Q: A charged lysine sits beside a patch of hydrophobic side chains on the helices of my target, a bacterial hemerythrin-like domain-containing protein. What does a nanobody need to fit there?

The target is: MKATEILMQEHRLIEQVLDCLEEAACRLDDGEEIEAEFFIDAAEFVAGFADGSHHRKEEDILFVAMTAKDMPADSGPVAVMLHEHEEGRRLTAAFRSAAEQMKTGDTSAAMDVIQNVLDYVNLLREHIIKEDNVLFPMADQLVTGDDMRVVSRKFEQALAEDEASGEIKRYQELALKLSTALSVVT

My starting nanobody is: EVQLVESGGGTVQPGGSLRLSCEVSGTDDSFTILGWDRQAPGKQRELVATINSLGYITYADSVKGRFAISRDKDKNTVYLEMNNLKPEDTAVYYCDVKVIDMEDFELPDSWGQGTQVTVSS

Predicted structure:
Amino acid sequence: MKATEILMQEHRLIEQVLDCLEEAACRLDDGEEIEAEFFIDAAEFVAGFADGSHHRKEEDILFVAMTAKDMPADSGPVAVMLHEHEEGRRLTAAFRSAAEQMKTGDTSAAMDVIQNVLDYVNLLREHIIKEDNVLFPMADQLVTGDDMRVVSRKFEQALAEDEASGEIKRYQELALKLSTALSVVT
Amino acid sequence: EVQLVESGGGTVQPGGSLRLSCEVSGTDDSFTILGWDRQAPGKQRELVATINSLGYITYADSVKGRFAISRDKDKNTVYLEMNNLKPEDTAVYYCDVKVIDMEDFELPDSWGQGTQVTVSS
Repeated sequence: MKATEILMQEHRLIEQVLDCLEEAACRLDDGEEIEAEFFIDAAEFVAGFADGSHHRKEEDILFVAMTAKDMPADSGPVAVMLHEHEEGRRLTAAFRSAAEQMKTGDTSAAMDVIQNVLDYVNLLREHIIKEDNVLFPMADQLVTGDDMRVVSRKFEQALAEDEASGEIKRYQELALKLSTALSVVT
Repeated sequence: EVQLVESGGGTVQPGGSLRLSCEVSGTDDSFTILGWDRQAPGKQRELVATINSLGYITYADSVKGRFAISRDKDKNTVYLEMNNLKPEDTAVYYCDVKVIDMEDFELPDSWGQGTQVTVSS
């Protein structure tokens, strides 16, 4: 399977969690009680799967291959994607921290959870649109033939390491847990 | 640089049909998302339908099954076929386009001036 196809499949799972995050934030903003553990679990998925697995493959493998084909590293699409990855890390840390405060009974932290979750969702949705429809087609044009096969083998090796550690199954189960939690309305 | 010209609005009886058109220029071969929004008096602007450069389409729930969005690439025009119109569809309809800006890698919006659709009983 081509590296960009692997990444787009991962986007589908990430988008499911973004939908869960948005729904939970909106319910919280409407005055419904949402367990702080929901947002802590979502932050675990985001930091582990979306950032630790998915963005790591982009940064360490795909973007390196693109810049080896004369894509600028310090400007243009790759630089923007790297900046958005950093902003995503900041927003994830912020909403995780706010959720931990909310867990201790600090009801004012709920506003920070809502704001940082919605900012994260908006950032990542547009980020994914740009990757799926613009950046990844550019990567496929720049990195061709045997070069893309090398990139894809590096992706498959990274996935095999995550699979062997049980991380992939754990994140798939975590995504299901988040969507199941929101499907039960009391 | 991006220009949008809406047309096709007007007054129609309930159950009637209209076809909105939006002629788009200045997008070249860039990735685009084309769409229609509407704003009724005293209400917030709401998304009606979108179609992107790859042909992916979305609709608001309130118009599914009644409205159809389409694109003519040769004329660089997006259409909204509105069928079985209801008084609550009365609004100013805006053509909207998002075009990738390769300098900052963002998807800025551009909007037309709007065209009035009135469904009168």

A: Every structure and outcome here is computed, so each verdict reflects a predicted interface rather than a measurement. Numbering runs sequentially along each chain, not by an antibody scheme, and changes are always to the binder.

That lysine is target K130. In the starting binder's CDR3 loop, I100 and L107 rest against it and E106 forms a salt bridge with it. Binder F105 makes a backbone hydrogen bond to it and nestles among target P77, V80, M81, K130, V134 and L135, while binder M102 meets target M138.

Q: If F31R/E106K were the only difference from the start, would binding remain the same?

A: No, it is predicted to decrease. In CDR1, F31 lies against target N133 and V134, whereas arginine only grazes V134. Reversing the charge at 106 removes the salt bridge to target K130, and the new lysine finds no steady partner, despite the target's acidic E84 and E126. The pose also shifts. Either loss could matter, and the start remains the working design.

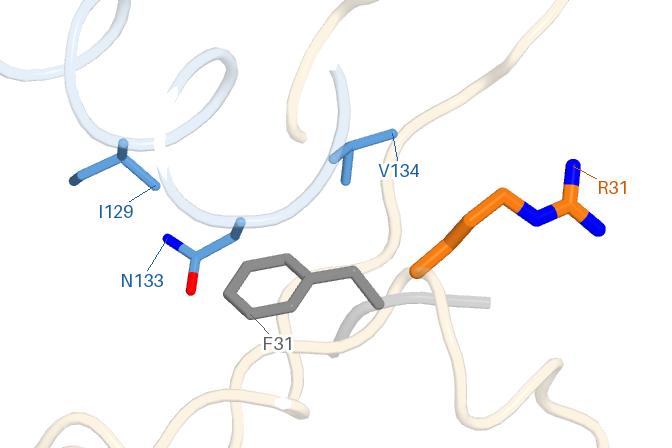
F31R, with the old side chain gray, the new one orange, and target I129, N133 and V134 blue. The close-ups each come from a single predicted structure, whose polar contacts are dashed; some don't hold up in repeat predictions, and the text doesn't count them.

Q: Would Y56Q/D104S tighten or loosen the grip on the target?

A: Tighten it, by prediction, so both changes enter the working design. The contacts don't explain the gain. Position 56 in CDR2 has no steady partner before or after, position 104 only brushes target V80 either way, and binder F31 actually loses its hold on target N133 and V134.

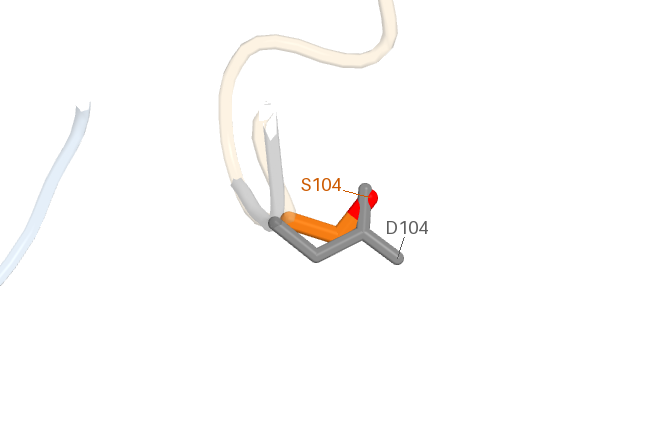
D104S, with no target residue near enough to draw.

Q: What happens to binding when the binder carries S104H/F105H/L107V?

A: Predicted binding deteriorates sharply, and the binder adopts a different pose. H105 gives up phenylalanine's hydrophobic contacts and backbone hydrogen bond, merely skimming target E126. V107 loses leucine's contacts with target E126, I129 and K130, and H104 only grazes K130. A smaller, more polar ring plausibly suits the hydrophobic patch poorly, though the changes can't be judged separately.

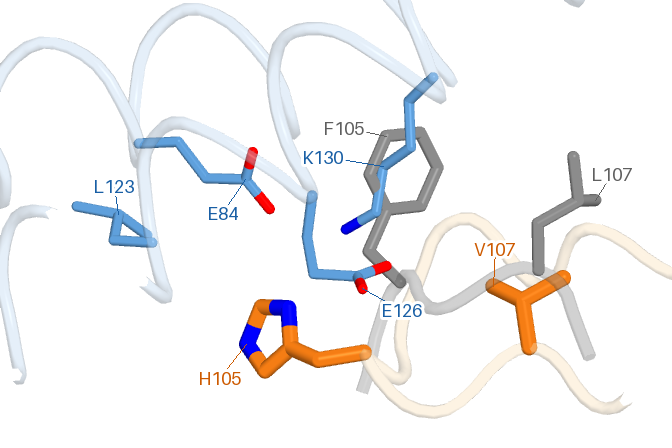
F105H and L107V near target E84, L123, E126 and K130, with the old binder laid onto the new pose.

Q: Is it true that D29G/F31I/L54F would leave binding unaffected?

A: No, binding is expected to rise, and this becomes the working design. Where F31 has no steady contact, I31 settles against target V134 and M138. F54 keeps leucine's contact with target P137 and extends to Q141, while binder M102 picks up target P77. Position 29 stays out of contact. Better coverage of nonpolar surface is a reasonable explanation, since aromatic rings stack well on proline and isoleucine suits valine and methionine.

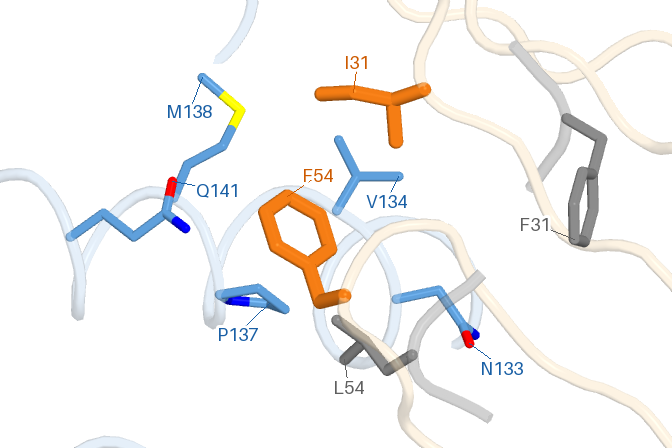
L54F and F31I beside target N133, V134, P137, M138 and Q141.

Q: Is the M102P/E103R variant worth synthesizing if my goal is tighter binding?

A: No, it is predicted to bind worse. The long, flexible M102 reaches target P77 and M138, and proline holds neither. R103 loses glutamate's faint touch on target G76. Proline also restricts the backbone, so both lost reach and an altered loop may contribute.

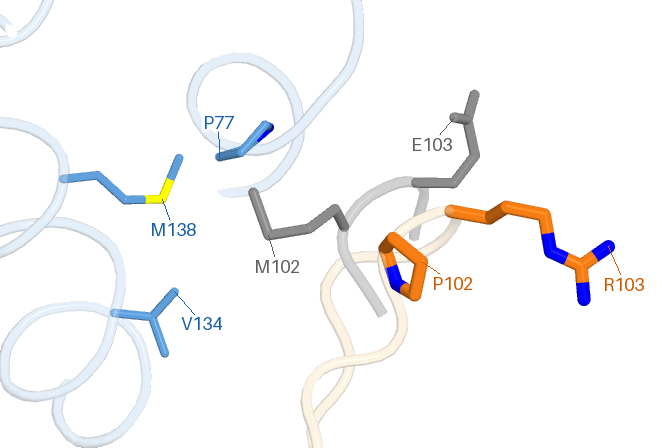
M102P and E103R near target P77, V134 and M138.

Q: If I31F/M102P were the only difference from the working design, would binding remain the same?

A: No, computed binding falls steeply. F31 keeps target V134 but not M138, and P102 only skims target G76 and P77. Both positions thus let go of M138, a plausible cause. New contacts from binder N52 to target N133 and binder L107 to target E126 don't compensate.

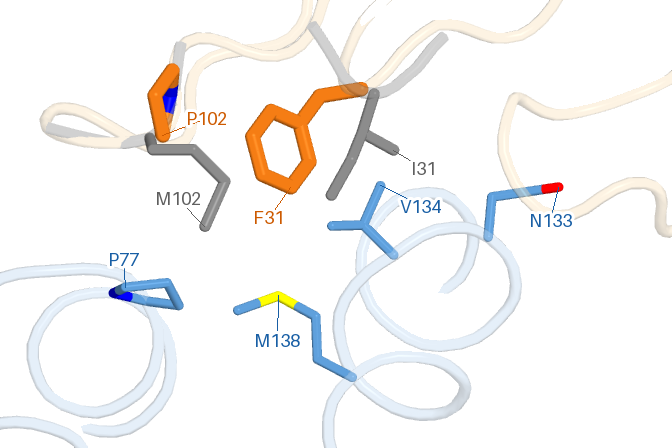
I31F and M102P beside target P77, N133, V134 and M138.

Q: Would F54Y/S104D/F105L tighten or loosen the grip?

A: Loosen it greatly, according to the prediction. L105 retains the backbone hydrogen bond and much of the patch, but loses target V134 and L135. Y54 loses target Q141, and D104 makes only glancing contacts. Binder I100 also leaves target K130, and binder M102 trades target P77 for V134. Hydrophobicity alone may be insufficient at 105, although the other changes could share the blame.

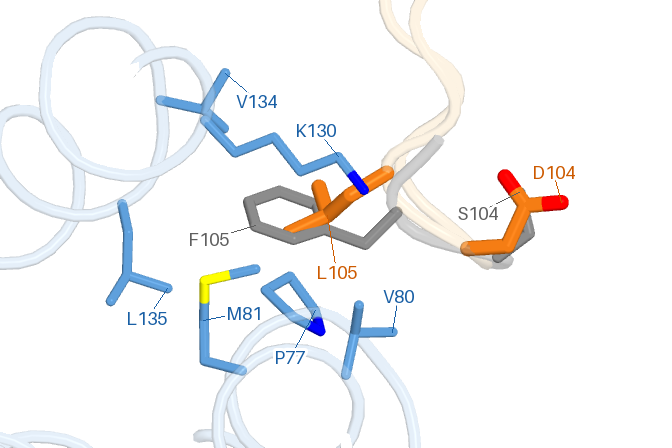
F105L and S104D with target P77, V80, M81, K130, V134 and L135.

Q: What happens to binding with I31W/I100L/L107W?

A: It deteriorates severely in the model. W31 keeps isoleucine's partners, L100 holds target V134 but loses K130, and W107 spreads from target K130 onto I129, N133 and V134. Binder E106 gains a salt bridge to K130 while approaching the like-charged target E84. The contacts don't clearly explain so large a drop, but touching more residues is evidently no guarantee of a better fit.

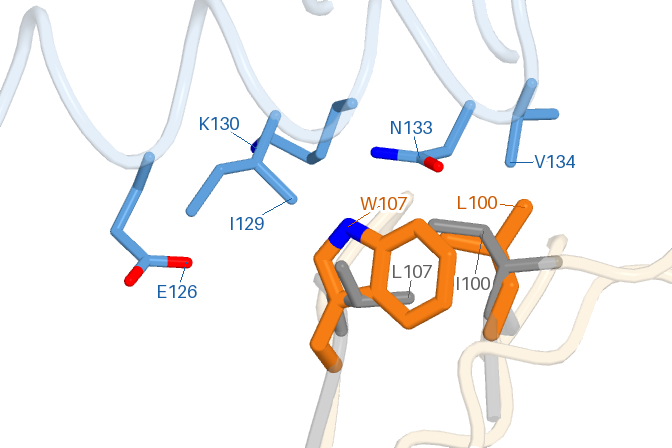
L107W and I100L beside target E126, I129, K130, N133 and V134.

Q: Is it true that I33W/S104T would leave binding unaffected?

A: No, predicted binding drops a long way. I33 rests on target N133, whereas tryptophan meets I129 in a shifted pose. Binder T32 and S53 now engage N133, but binder N52 loses its hydrogen bond there, I31 leaves target V134 and F54 leaves target P137. Since T104 brushes target V80 just as serine does, tryptophan's bulk is the likelier disruption.

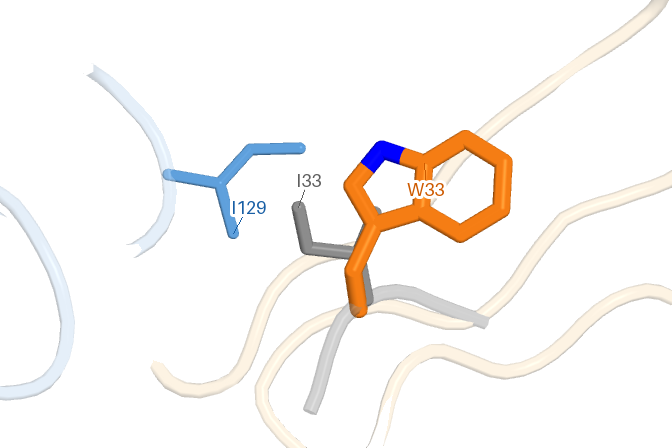
I33W beside target I129, with the old binder laid onto the new pose.

Q: Is F54L/I100Y worth synthesizing for tighter binding?

A: No, it is expected to bind far worse. L54 keeps target P137 but loses Q141, and Y100 exchanges target K130 for M138 while retaining V134. The pose shifts, with binder M102 losing target P77 and M138 and binder I31 losing V134. Tyrosine may be displacing its neighbours, and a salt bridge from binder E106 to K130 doesn't rescue the variant.

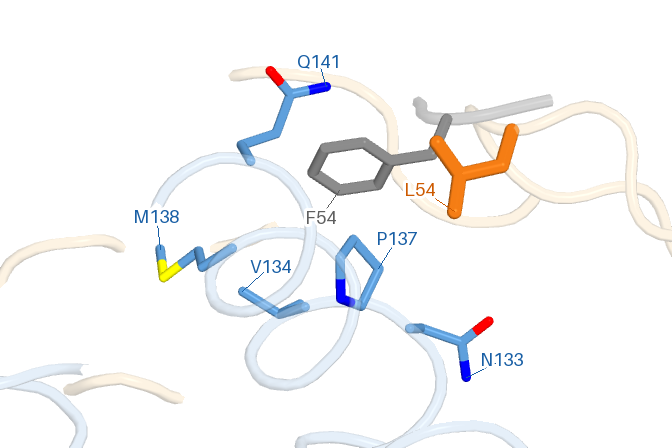
F54L near target N133, V134, P137, M138 and Q141.

Q: If I31V/E103N/F105V were the only difference, would binding remain the same?

A: No, a large decrease is predicted. V105 loses the hydrophobic patch and backbone hydrogen bond, just grazing target E126. V31 keeps only target V134, and N103 brushes target V80. As the pose shifts, binder M102 leaves target M138 for M81, K130 and V134, and binder F54 loses target Q141. Methionine seems to move into space the ring vacates without replacing its contribution.

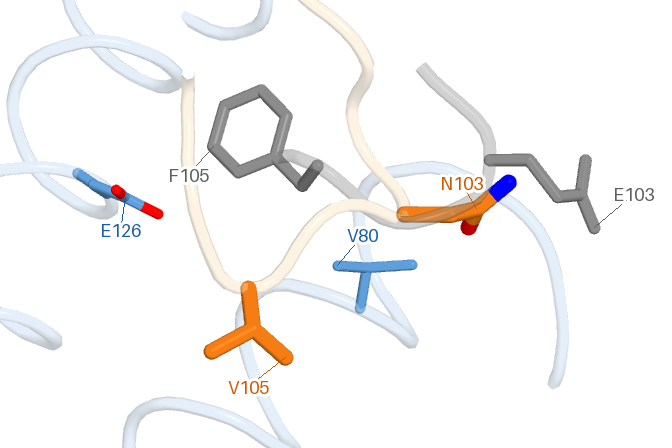
F105V and E103N near target V80 and E126, with the old binder laid onto the new pose.

Q: Would I100L/F105G tighten or loosen the grip?

A: Loosen it, as modelled. Without a side chain, G105 only brushes target V80 and K130, and the backbone hydrogen bond goes too. L100 also loses K130, while binder K98 gains target I129. Losing the ring probably hurts, yet this drop is milder than those with histidine, leucine or valine at 105, so size there can't alone explain the order.

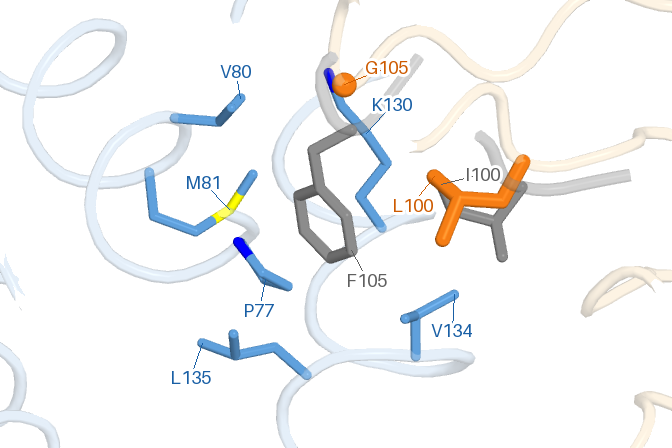
F105G and I100L with target P77, V80, M81, K130, V134 and L135.

Q: What happens to binding when the binder carries I33A/N52R/L107V?

A: It is predicted to deteriorate badly, and the binder can't be placed reliably, so its new contacts are unknown. In the working design, I33 rests against target N133, N52 hydrogen-bonds to it, and L107 lies along target K130. Shortening two hydrophobic side chains and replacing a compact amide with a long cation may remove too much support.

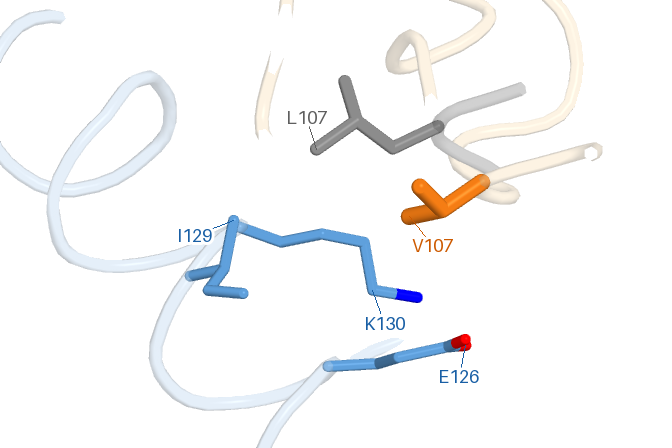
L107V with target E126, I129 and K130.

Q: Is it true that I31K/F54P would leave binding unaffected?

A: No, computed binding drops heavily. K31 has no steady contact where isoleucine covers target V134 and M138, and P54 keeps target P137 but not Q141. A charged side chain probably suits that nonpolar surface poorly, and proline lacks phenylalanine's reach.

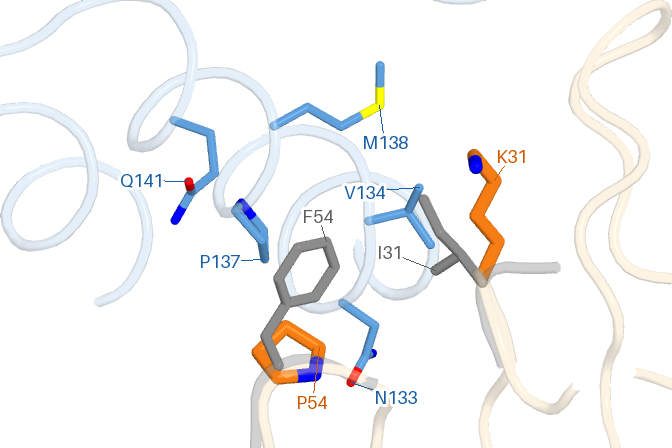
F54P and I31K near target N133, V134, P137, M138 and Q141.

Q: Is G29N/Q56I/M102L worth making if I want tighter binding?

A: No, the prediction is weaker binding. L102 keeps target M138 but loses P77, perhaps because leucine is shorter and branched. Position 29 remains out of contact, and I56 skims target D132 and P137 without glutamine's light touch on N133. Binder N52 gains a hydrogen bond to the N133 backbone, so the contacts give a mixed account.

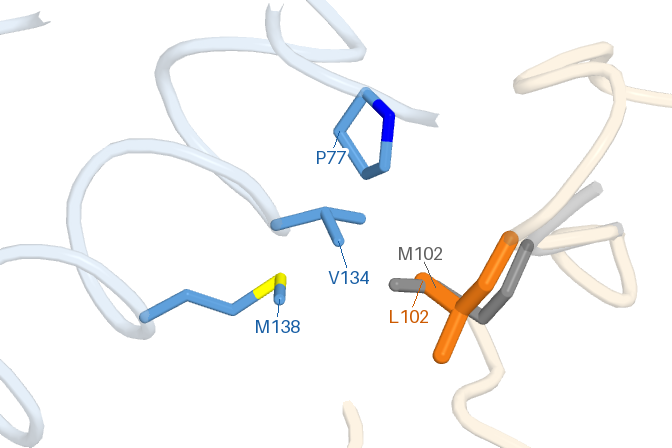
M102L beside target P77, V134 and M138.

Q: If I31F/E106S were the only difference, would binding remain the same?

A: No, it is expected to decrease. F31 meets target V134 and M138 just as isoleucine does, and S106 grazes target E126 and K130 where glutamate has no steady partner. Isoleucine's shape may fit better, but the contacts don't establish a cause.

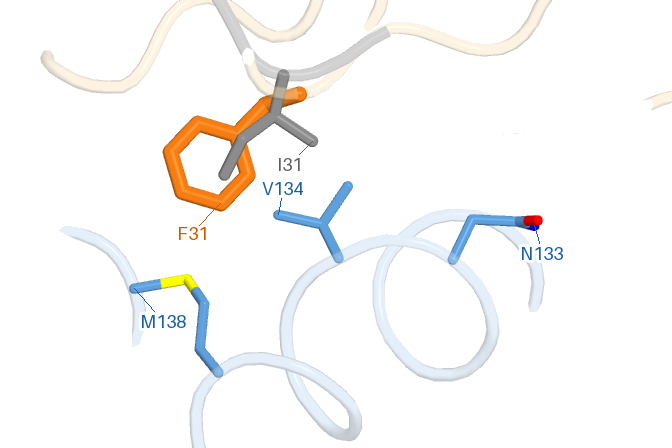
I31F beside target N133, V134 and M138.

Q: Would G55D/D109E tighten or loosen the grip?

A: Tighten it, in the prediction, and both changes join the working design. Neither position has a steady target contact before or after, and binder M102 even loses target P77, so that contact appears dispensable. An effect on loop shape or overall charge is possible, but the contacts leave the gain unexplained.

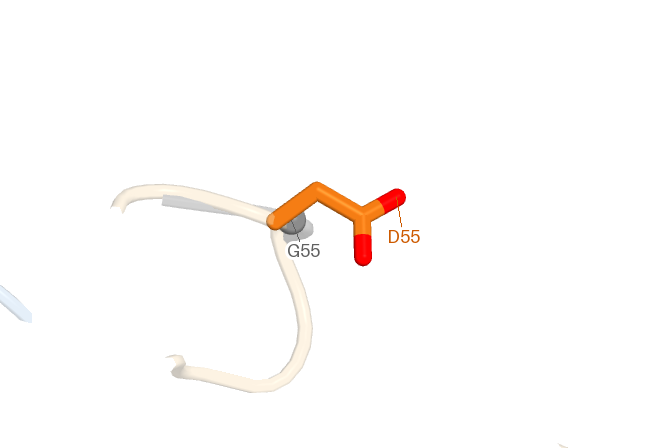
G55D, with no target residue close enough to show.

Q: What happens to binding when this working design carries M102P/E103R?

A: Predicted binding deteriorates, as it does with this pair on the earlier background, so the pair is left out. Proline loses methionine's contact with target M138, while position 103 brushes target G76 either way. That points toward M102P, without isolating it.

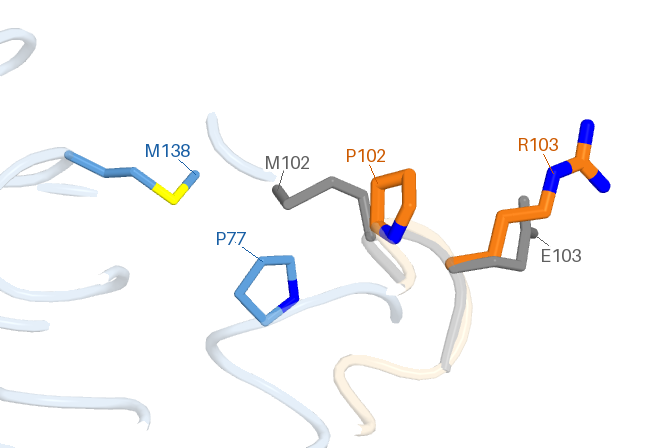
M102P and E103R near target P77 and M138.

Q: Which design comes out best overall?

A: The one carrying Y56Q/D104S, D29G/F31I/L54F and G55D/D109E. It is predicted to bind far better than the start, with a confidently modelled interface.

Its sequence is: EVQLVESGGGTVQPGGSLRLSCEVSGTDGSITILGWDRQAPGKQRELVATINSFDQITYADSVKGRFAISRDKDKNTVYLEMNNLKPEDTAVYYCDVKVIDMESFELPESWGQGTQVTVSS

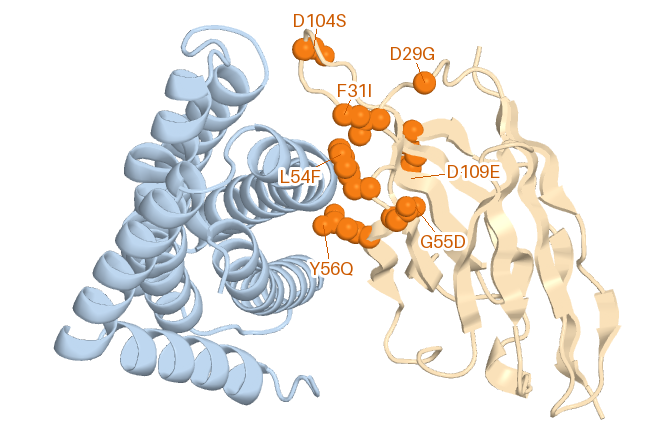
The whole final complex, with the target pale blue, the binder pale orange and side chains that differ from the start as orange spheres.

Q: So what does this target want from a binder?

A: The predictions favor well-fitted hydrophobic side chains around target K130 and along its helix. In CDR3, that means phenylalanine at 105, spanning target P77, V80, M81, V134 and L135 with a backbone hydrogen bond to K130. Aliphatic I100 and L107 lie against that lysine, and a flexible methionine at 102 reaches target M138. The best design has no salt bridge to K130.

In the other loops, they favor isoleucine at 31 on target V134, phenylalanine at 54 on target P137 and Q141, and I33 with the hydrogen-bonding N52 at target N133. Positions without steady contacts may also help, for unclear reasons.

Because the changes come in groups, individual preferences are inferences. Still, the predictions argue against replacing F105, putting proline at 102, placing a positive charge at 31, or crowding 31, 33, 100 and 107 with large aromatic rings.